# Minibinder against an N-acetyltransferase domain-containing protein

The starting design is a 94-residue helical minibinder that lies against strands, a loop and a helix of its target, an N-acetyltransferase domain-containing protein from a marine sediment metagenome. All structures here are computer models, and the effects on binding are predicted from those models rather than measured.

Target sequence: MRPTKTIYRFLEDKDRDQITKLWNATDIPKFPTSYPEIVAERDGEIIGFLAIHHNQECVLVEPMLCQGRATYWGLWHALEAIFKSIGVTNYSFRLEPHRVAHERLANSRVKKGELRSLGYYKGYMWYERAVA

Starting design: MKFRKRYESPEDYARQVLENFKKLVEEFEKSPPSVSKQALAFLVVLRIFLKNVPLSEETKKELRRLKEEFLKADDEEKIRIAKEMLKVMEKALE

This is the structural model for those sequences.
């Protein structure tokens, strides 16, 4: 069996319609204020994306969306390789309150020492991750 | 809730982003950028600089032009264009 390769790459203008379609299929009501920068592509289809907010006060990953667990971990691995390359030693992400399954997963990772919980702030649960 | 302190001032921030960009340009001289994960990081740092460092519209326009040329170029030209971007950034922070 020849598995289809997923490519992690920088956003191209041709991706915009597929990103919108993928977002509209979610139960998240508001399109993020930062447009995706990195996409996961398989067989010409966008199956995941993320964006990085990097400014003098924080490094926040939002949005992050993907189809399936393997794409999720692939995006995180690509992201952390970038962070190592640009000297980012820690970053944050946050979860909307209705994302209970994602919050449960993040809290299990806090228990394992993989994440640090920063608590609820302005309607989100916030987490911090150290880059190894 | 407070984020950890990352930078001492806006000037410190801009200089650190520039230093990260410079390191990535130096990595291109060691490894071809067309297949390098550093090429992805390079484009991310360029976007961070354009978005978060105060720049004249003329500087932004020049960096965006160079980005378009970088994306089309072969490896040898990518390195030359990356060095040109670095010079533009360095001048902008003088």
């Amino acid at each position: 069996m020849r598995p289809t390769k997923t490519i992690y790459r920088f956003l191209e203008d041709k991706d915009r319609d597929q990103i919108t379609k993928l977002w509209n299929a979610t139960d998240i009501p508001k399109f993020p204020t930062s447009y995706p920068e990195i996409v996961a592509e398989r067989d010409g289809e966008i199956i995941g994306f993320l964006a990085i907010h990097h400014n003098q006060e924080c490094v926040l990953v939002e949005p992050m969306l993907c189809q399936g667990r393997a794409t999720y971990w692939g995006l995180w691995h690509a992201l952390e390789a970038i962070f190592k390359s640009i000297g980012v030693t820690n970053y944050s992400f946050r979860l909307e309150p209705h994302r209970v399954a994602h919050e449960r997963l993040a809290n299990s990772r806090v228990k394992k020492g993989e994440l640090r919980s920063l608590g609820y702030y302005k309607g989100y649960m916030w987490y911090e991750r150290a880059v190894a | 809730m407070k984020f950890r302190k990352r930078y001492e001032s806006p000037e410190d921030y801009a200089r650190q982003v520039l230093e990260n960009f410079k390191k990535l340009v130096e990595e291109f001289e060691k490894s071809p950028p067309s297949v390098s994960k550093q090429a992805l990081a390079f484009l991310v740092v360029l976007r961070i600089f354009l978005k978060n460092v105060p720049l004249s519209e003329e500087t932004k326009k020049e960096l965006r032009r160079l980005k378009e040329e970088f994306l089309k170029a072969d490896d040898e030209e990518k390195i030359r264009i990356a060095k040109e971007m670095l010079k533009v950034m360095e001048k902008a922070l003088e």

The binder's second helix runs across a largely hydrophobic surface formed by the target's Phe10, Ile38, Ile82 and Ile86, with Glu37 at its edge. The first helix reaches the target's His54 to Gln56 and Ile86, while the N-terminal loop lies along the target's Cys58, Val59, Asn90 and Trp126. Swaps always refer to binder residues. Each mutant is built on and compared with the reference, the best design up to that point.

Mutant 1. Arg4Asn is predicted to be neutral. In the binder's N-terminal loop, Arg4 forms a salt bridge with the target's Glu128 but also sits near the like-charged Arg116. Asn4 has neither interaction and only grazes the target's Glu57, while binder Phe3 picks up a contact with target Ser92. Losing an attraction and a repulsion together may cancel out. The reference is unchanged.

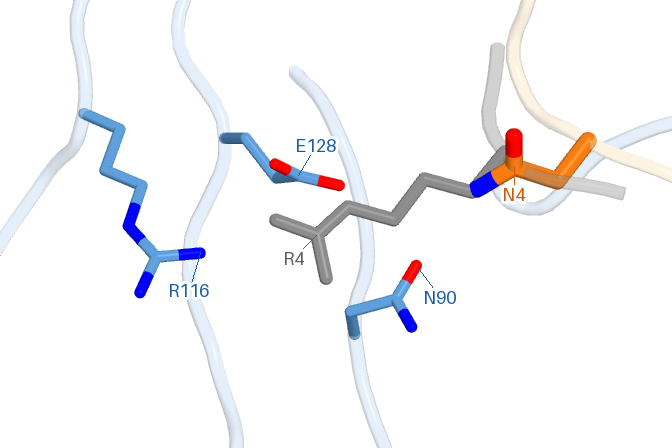
Arg4Asn near the target's Asn90, Arg116 and Glu128, with the old side chain in gray, the new one in orange and target residues in blue. Here and below, any dashes link polar atoms that lie close in one sampled model; a bond that most other predictions lack is treated as absent in the text.

Mutant 2. The prediction for Phe3Tyr is also neutral. Either ring at this loop position rests against the target's Trp126, and the added hydroxyl finds no hydrogen-bond partner on the target. Nearby, binder Arg6 gains contact with target Glu57, and binder Arg4 is no longer close to target Arg116, to no net effect. Phe3 stays.

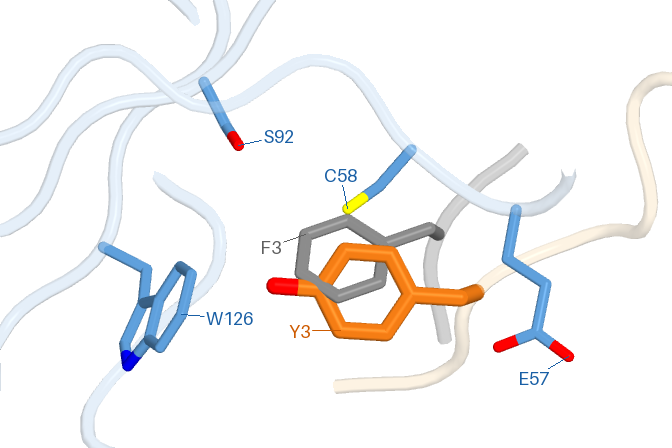
Phe3Tyr with the target's Glu57, Cys58, Ser92 and Trp126.

Mutant 3. Arg47Asn is predicted to be beneficial. On the second helix, Arg47 lies against the target's Glu37 and forms a salt bridge with it. The shorter Asn47 hydrogen-bonds to Glu37 and packs against the target's Phe10. Binder Lys51 takes over the salt bridge, binder Val44 now reaches the target's Ile38 and Ile52, and binder Arg4 is clear of target Arg116. A compact polar side chain may let the helix settle more closely while a neighbor pairs with the charge. This mutant becomes the reference.

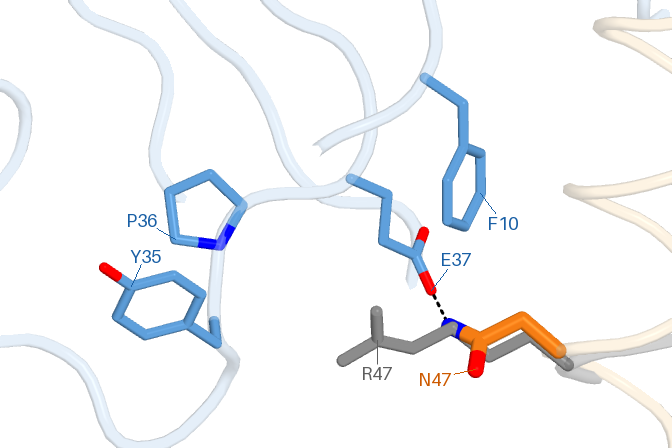
Arg47Asn with the target's Phe10, Tyr35, Pro36 and Glu37.

Mutant 4. Together, Asn20Gln/Lys67Gln are predicted to be neutral. Asn20, on the first helix, touches the target's Ile86 and hydrogen-bonds to its backbone. Gln20, longer by a methylene, keeps the packing without the bond. On the third helix, position 67 only brushes the target's Phe10 as either lysine or glutamine. The separate effects of the swaps cannot be read from this pair, and neither is kept.

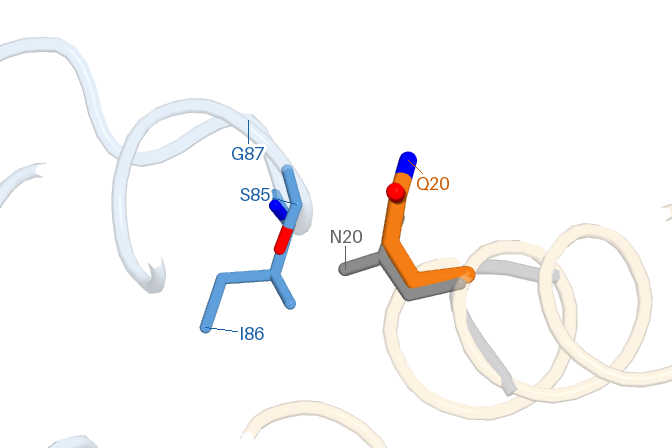
The Asn20Gln swap beside the target's Ser85, Ile86 and Gly87.

Mutant 5. Leu40Met is predicted to be strongly deleterious. Leu40, on the second helix, nestles among the target's Arg9, Phe10, Ile38 and Ile82. With methionine, the binder has no reliable modelled position on the target, so there are no new contacts to inspect. Methionine is hydrophobic too, but it is longer, unbranched and more flexible, which suggests that the site depends on leucine's shape. Leu40 is retained.

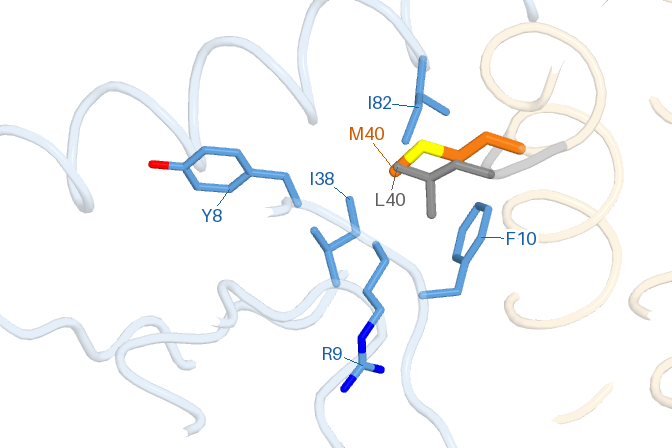
Leu40Met among the target's Tyr8, Arg9, Phe10, Ile38 and Ile82.

Mutant 6. Lys67Met comes out neutral in the prediction. Methionine turns a glancing touch on the target's Phe10 into proper packing, as suits a nonpolar side chain beside an aromatic ring. However, binder Met1 loses contact with target Tyr121, and binder Val44 with target Ile52. The local gain may be offset by these losses, and the reference keeps Lys67.

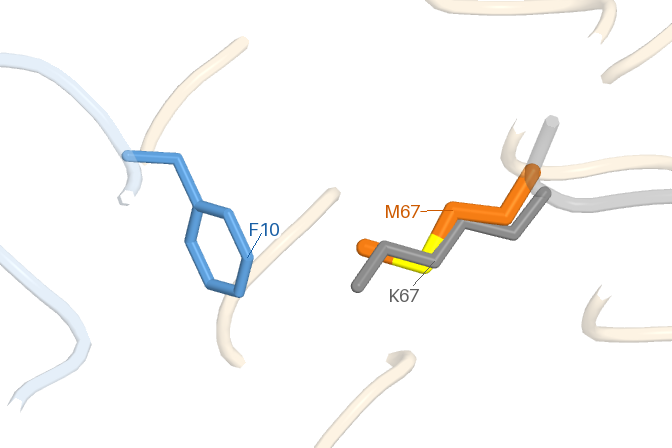
Lys67Met next to the target's Phe10.

Mutant 7. A strongly deleterious effect is predicted for Leu40Glu. Leucine's packing in the hydrophobic site gives way to a complex that cannot be modelled with confidence. Although the target's Arg9 is close, a carboxylate here would have to shed water against the target's Phe10, Ile38 and Ile82, probably at a high cost. The swap is dropped.

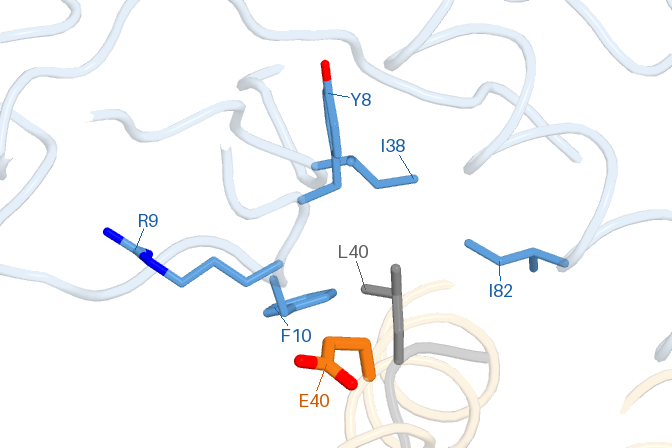
Leu40Glu laid onto the reference pose, with the target's Tyr8, Arg9, Phe10, Ile38 and Ile82.

Mutant 8. Leu40Phe is likewise predicted to be strongly deleterious, and no dependable binding arrangement emerges. Phenylalanine preserves the nonpolar character, but its broad, rigid ring may not fit the space leucine fills between the target's Phe10, Ile38 and Ile82. The reference stands.

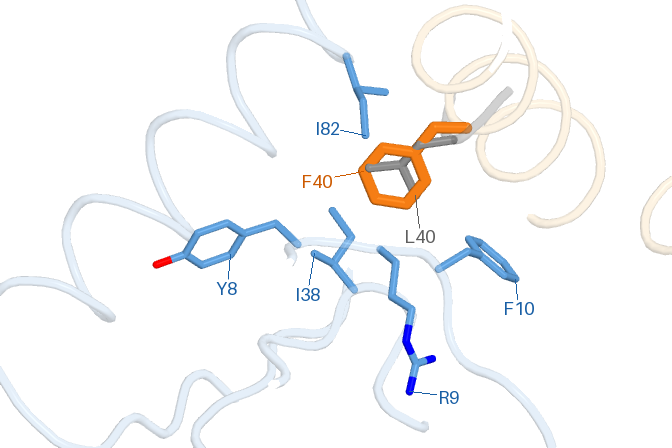
Leu40Phe with the target's Tyr8, Arg9, Phe10, Ile38 and Ile82.

Mutant 9. For Leu40Arg, the prediction is again strongly deleterious, with the binder's placement left uncertain. Arginine would bring a long, charged side chain into a nonpolar site and close to the target's own Arg9. Taken together, the swaps at this position suggest a need for both hydrophobicity and a close steric fit. Leucine remains.

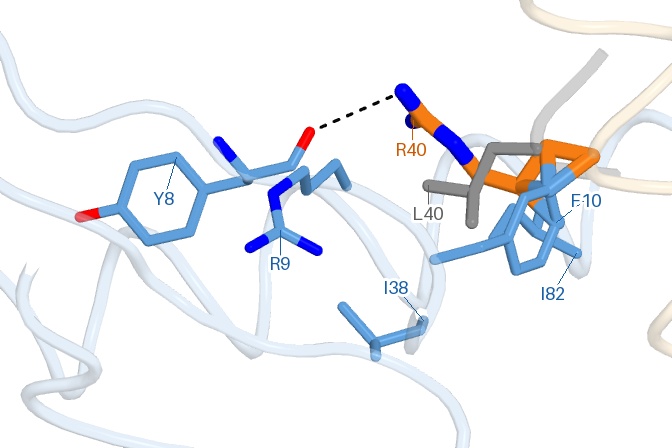
Leu40Arg with the target's Tyr8, Arg9, Phe10, Ile38 and Ile82.

Mutant 10. Pro10Gly/Tyr13His is predicted to be beneficial. Both positions are on the first helix. His13 does what Tyr13 did, hydrogen-bonding to the side chain and backbone of the target's His54 and packing along His54, Asn55 and Gln56. Gly10 gives up most of proline's contact with target Gln56, but the backbones of binder Tyr7 and Glu8 now hydrogen-bond to that residue, including a main-chain pairing from Tyr7. Removing the rigid proline, shrinking the ring at 13, or both may let the binder's loop approach more closely. Neither swap can be credited alone, and both enter the reference.

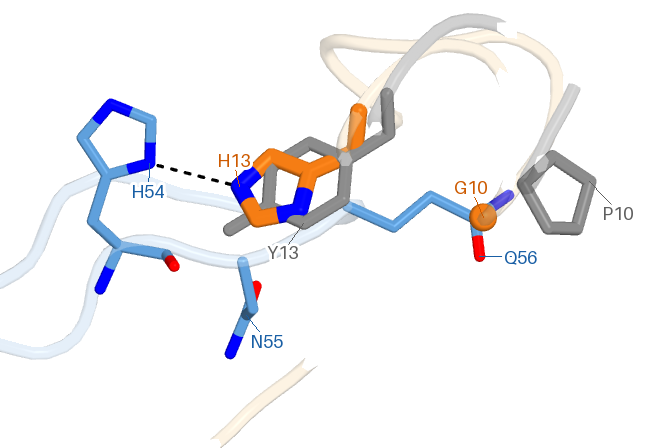
Pro10Gly/Tyr13His with the target's His54, Asn55 and Gln56.

Mutant 11. On its own, Asn20Gln is predicted to be strongly deleterious. Asn20 packs against the target's Ile86 and bonds to its backbone, whereas the glutamine version yields no trustworthy complex. The same swap was tolerated in mutant 4, alongside Lys67Gln and before the changes at 10 and 13. Its effect therefore seems to depend on the rest of the binder, in a way the contacts do not explain. Asn20 stays.

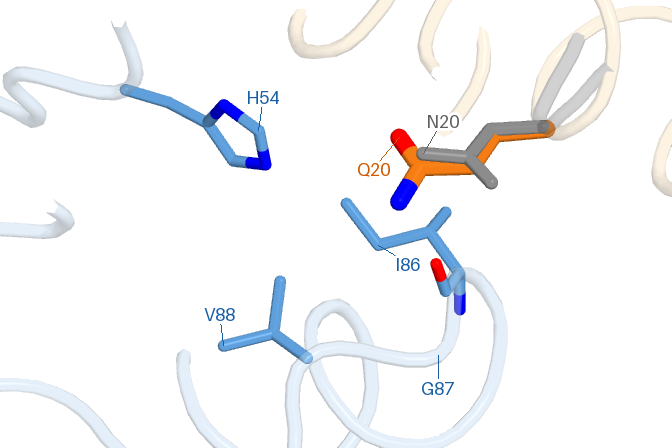
Asn20Gln laid onto the reference pose, with the target's His54, Ile86, Gly87 and Val88.

Mutant 12. Leu40Met, now on the updated reference, is still predicted to be strongly deleterious. Leucine holds the same site at the target's Arg9, Phe10, Ile38 and Ile82, and methionine again leaves the docking unresolved. The added backbone bonds at target Gln56 apparently cannot make up for a change here, and the swap is discarded.

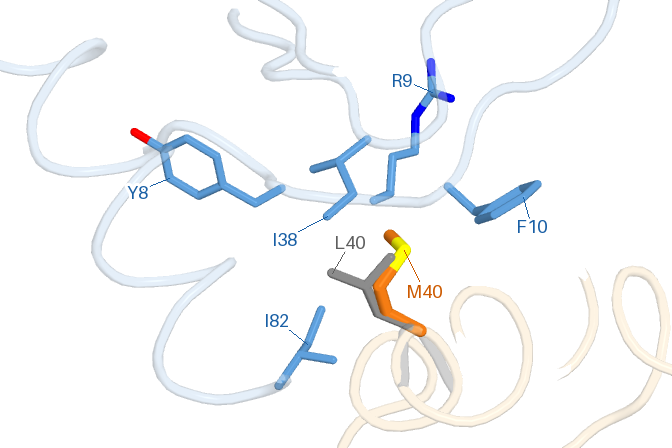
Leu40Met laid onto the reference pose, with the target's Tyr8, Arg9, Phe10, Ile38 and Ile82.

Mutant 13. The predicted effect of Leu24Phe is strongly deleterious. Leu24, on the first helix, makes only light contact with the target's Ser85 and Ile86, yet with phenylalanine the binder cannot be placed reliably. So slight a contact does not account for the size of the effect. The ring might crowd the target's helix or disturb the binder's own packing. The reference keeps Leu24.

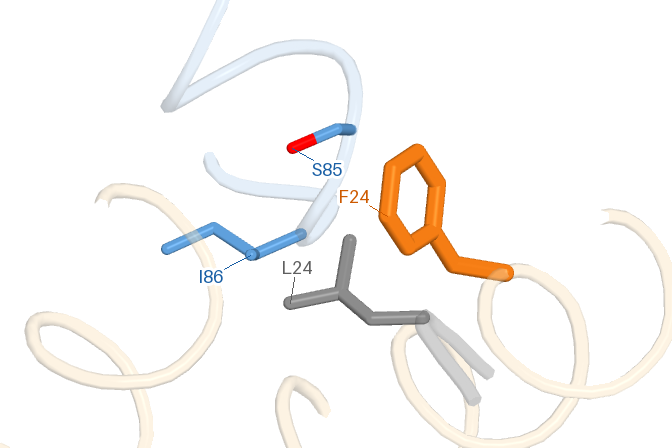
Leu24Phe beside the target's Ser85 and Ile86.

Mutant 14. Arg6Phe/His13Thr is predicted to be strongly deleterious. In the reference, the binder's loop residue Arg6 pairs its backbone with the target's Gln56, lies along Glu57, Cys58, Val59 and Asn90, and hydrogen-bonds to both the side chain and backbone of Asn90. Binder His13 supplies hydrogen bonds to target His54. The mutant gives no convincing complex. Phenylalanine has no side-chain donors and threonine may be too short to replace histidine, but the loss cannot be assigned to either. Neither is carried forward.

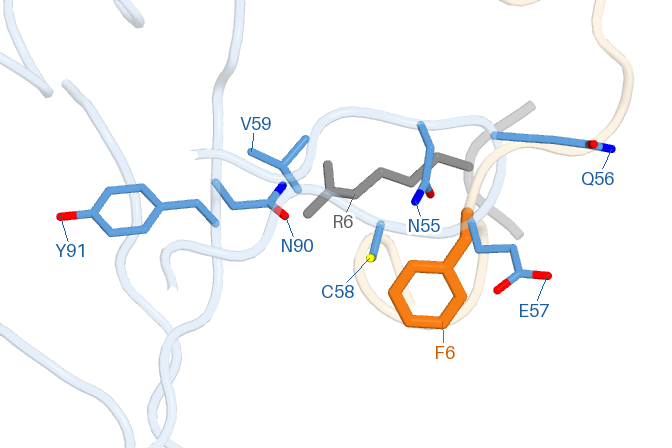
The Arg6Phe swap laid onto the reference pose, with the target's Asn55 to Val59, Asn90 and Tyr91.

Mutant 15. Arg6Ala alone is predicted to be strongly deleterious, leaving no well-defined binding mode. Alanine could still offer its backbone to the target's Gln56, but it lacks the long side chain that lies along Glu57 to Val59 and bonds to Asn90. This points to the arginine side chain as an anchor for the binder's loop, and it is retained.

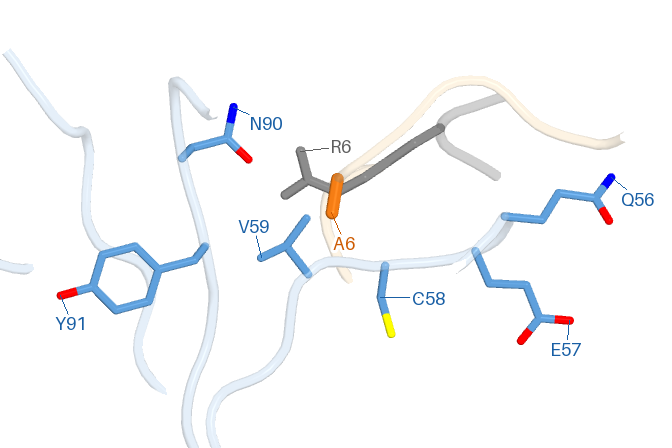
Arg6Ala laid onto the reference pose, with the target's Gln56 to Val59, Asn90 and Tyr91.

Mutant 16. A beneficial effect is predicted for Gly10Lys. Glycine scarcely reaches the target's Gln56, while lysine packs against it, and binder Lys5 gains contact with target Glu57. No salt bridge appears. Lysine's aliphatic stem plausibly restores the packing that proline offered without constraining the backbone in the same way, and it also favors a helix more than glycine does. This mutant is the new reference.

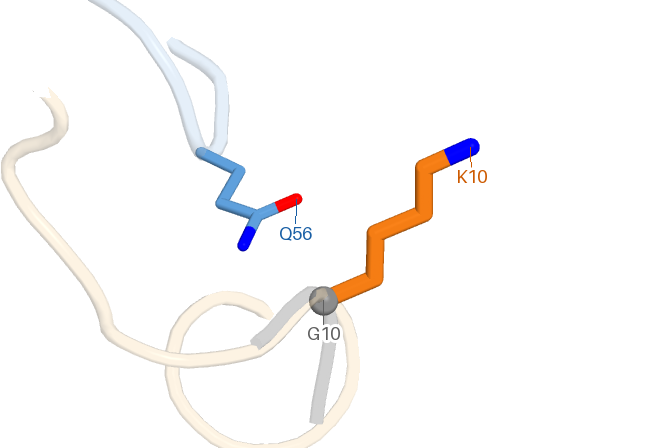
Gly10Lys against the target's Gln56.

Mutant 17. With Lys10 in place, Asn20Gln is predicted to be deleterious, though less severely than in mutant 11. Both side chains pack on the target's Ile86, and in this reference even Asn20 lacks the backbone hydrogen bond, so that bond cannot explain the difference. Binder Phe3 gains target Leu118, but binder Lys5 loses target Glu57 and binder Leu40 loses target Ile38. The longer side chain may shift how the binder sits, at a cost that varies with the surrounding sequence. Asn20 is kept.

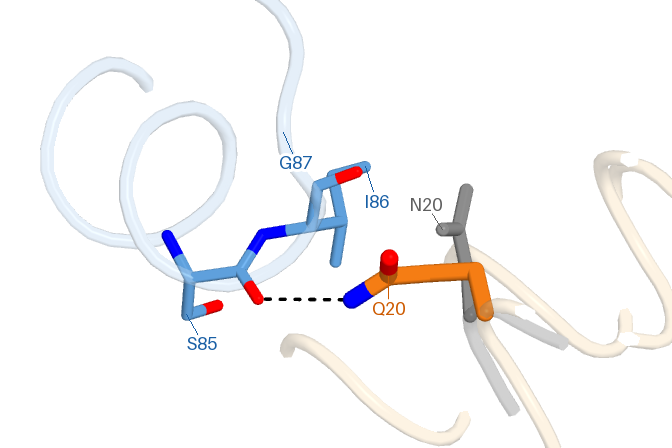
Asn20Gln with the target's Ser85, Ile86 and Gly87.

Mutant 18. Arg6Lys/Ala41Gly is predicted to be strongly deleterious, and the modelled complex is unreliable. Lysine keeps the positive charge but lacks the flat guanidinium group suited to bonding with both the side chain and backbone of the target's Asn90. Glycine removes the methyl group that Ala41 rests on the target's Ile82 and may loosen the binder's second helix. Either or both could be responsible, and the reference is unchanged.

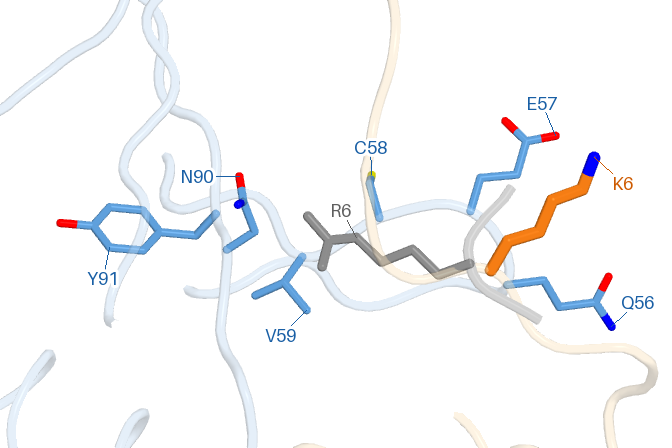
The Arg6Lys swap with the target's Gln56 to Val59, Asn90 and Tyr91.

The best design overall is mutant 16, which differs from the start by Pro10Lys/Tyr13His/Arg47Asn. It is predicted to bind far better than the starting design, and its interface is modelled with confidence.

Final design: MKFRKRYESKEDHARQVLENFKKLVEEFEKSPPSVSKQALAFLVVLNIFLKNVPLSEETKKELRRLKEEFLKADDEEKIRIAKEMLKVMEKALE

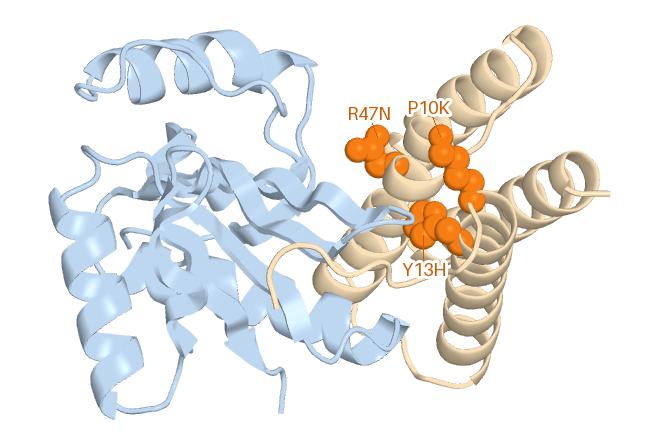
The whole final complex, with the target in pale blue, the binder in pale orange and the side chains that differ from the start as orange spheres.

Against this target, the predictions favor a closely fitting hydrophobic face on the binder's second helix. Leu40 sits among the target's Arg9, Phe10, Ile38 and Ile82, and the binder's small or branched Ala41, Leu43, Val44 and Val45 extend the packing from target Phe10 to Ile86. At the edge of that face, a short polar Asn47 is preferred to arginine, with binder Lys51 supplying the charge that pairs with target Glu37.

The predictions also favor hydrogen bonding along the target's His54 to Val59 and at Asn90. That means arginine at binder position 6, a hydrogen-bonding ring such as histidine at 13, and a loop backbone able to pair with target Gln56, with lysine rather than glycine at 10 to pack against it. Binder positions 3, 4 and 67 tolerate the swaps tried, without predicted gain. The changes to avoid are charge, an aromatic ring or even methionine at 40, loss of the arginine side chain at 6, and larger residues at 20 and 24 beside the target's Ile86.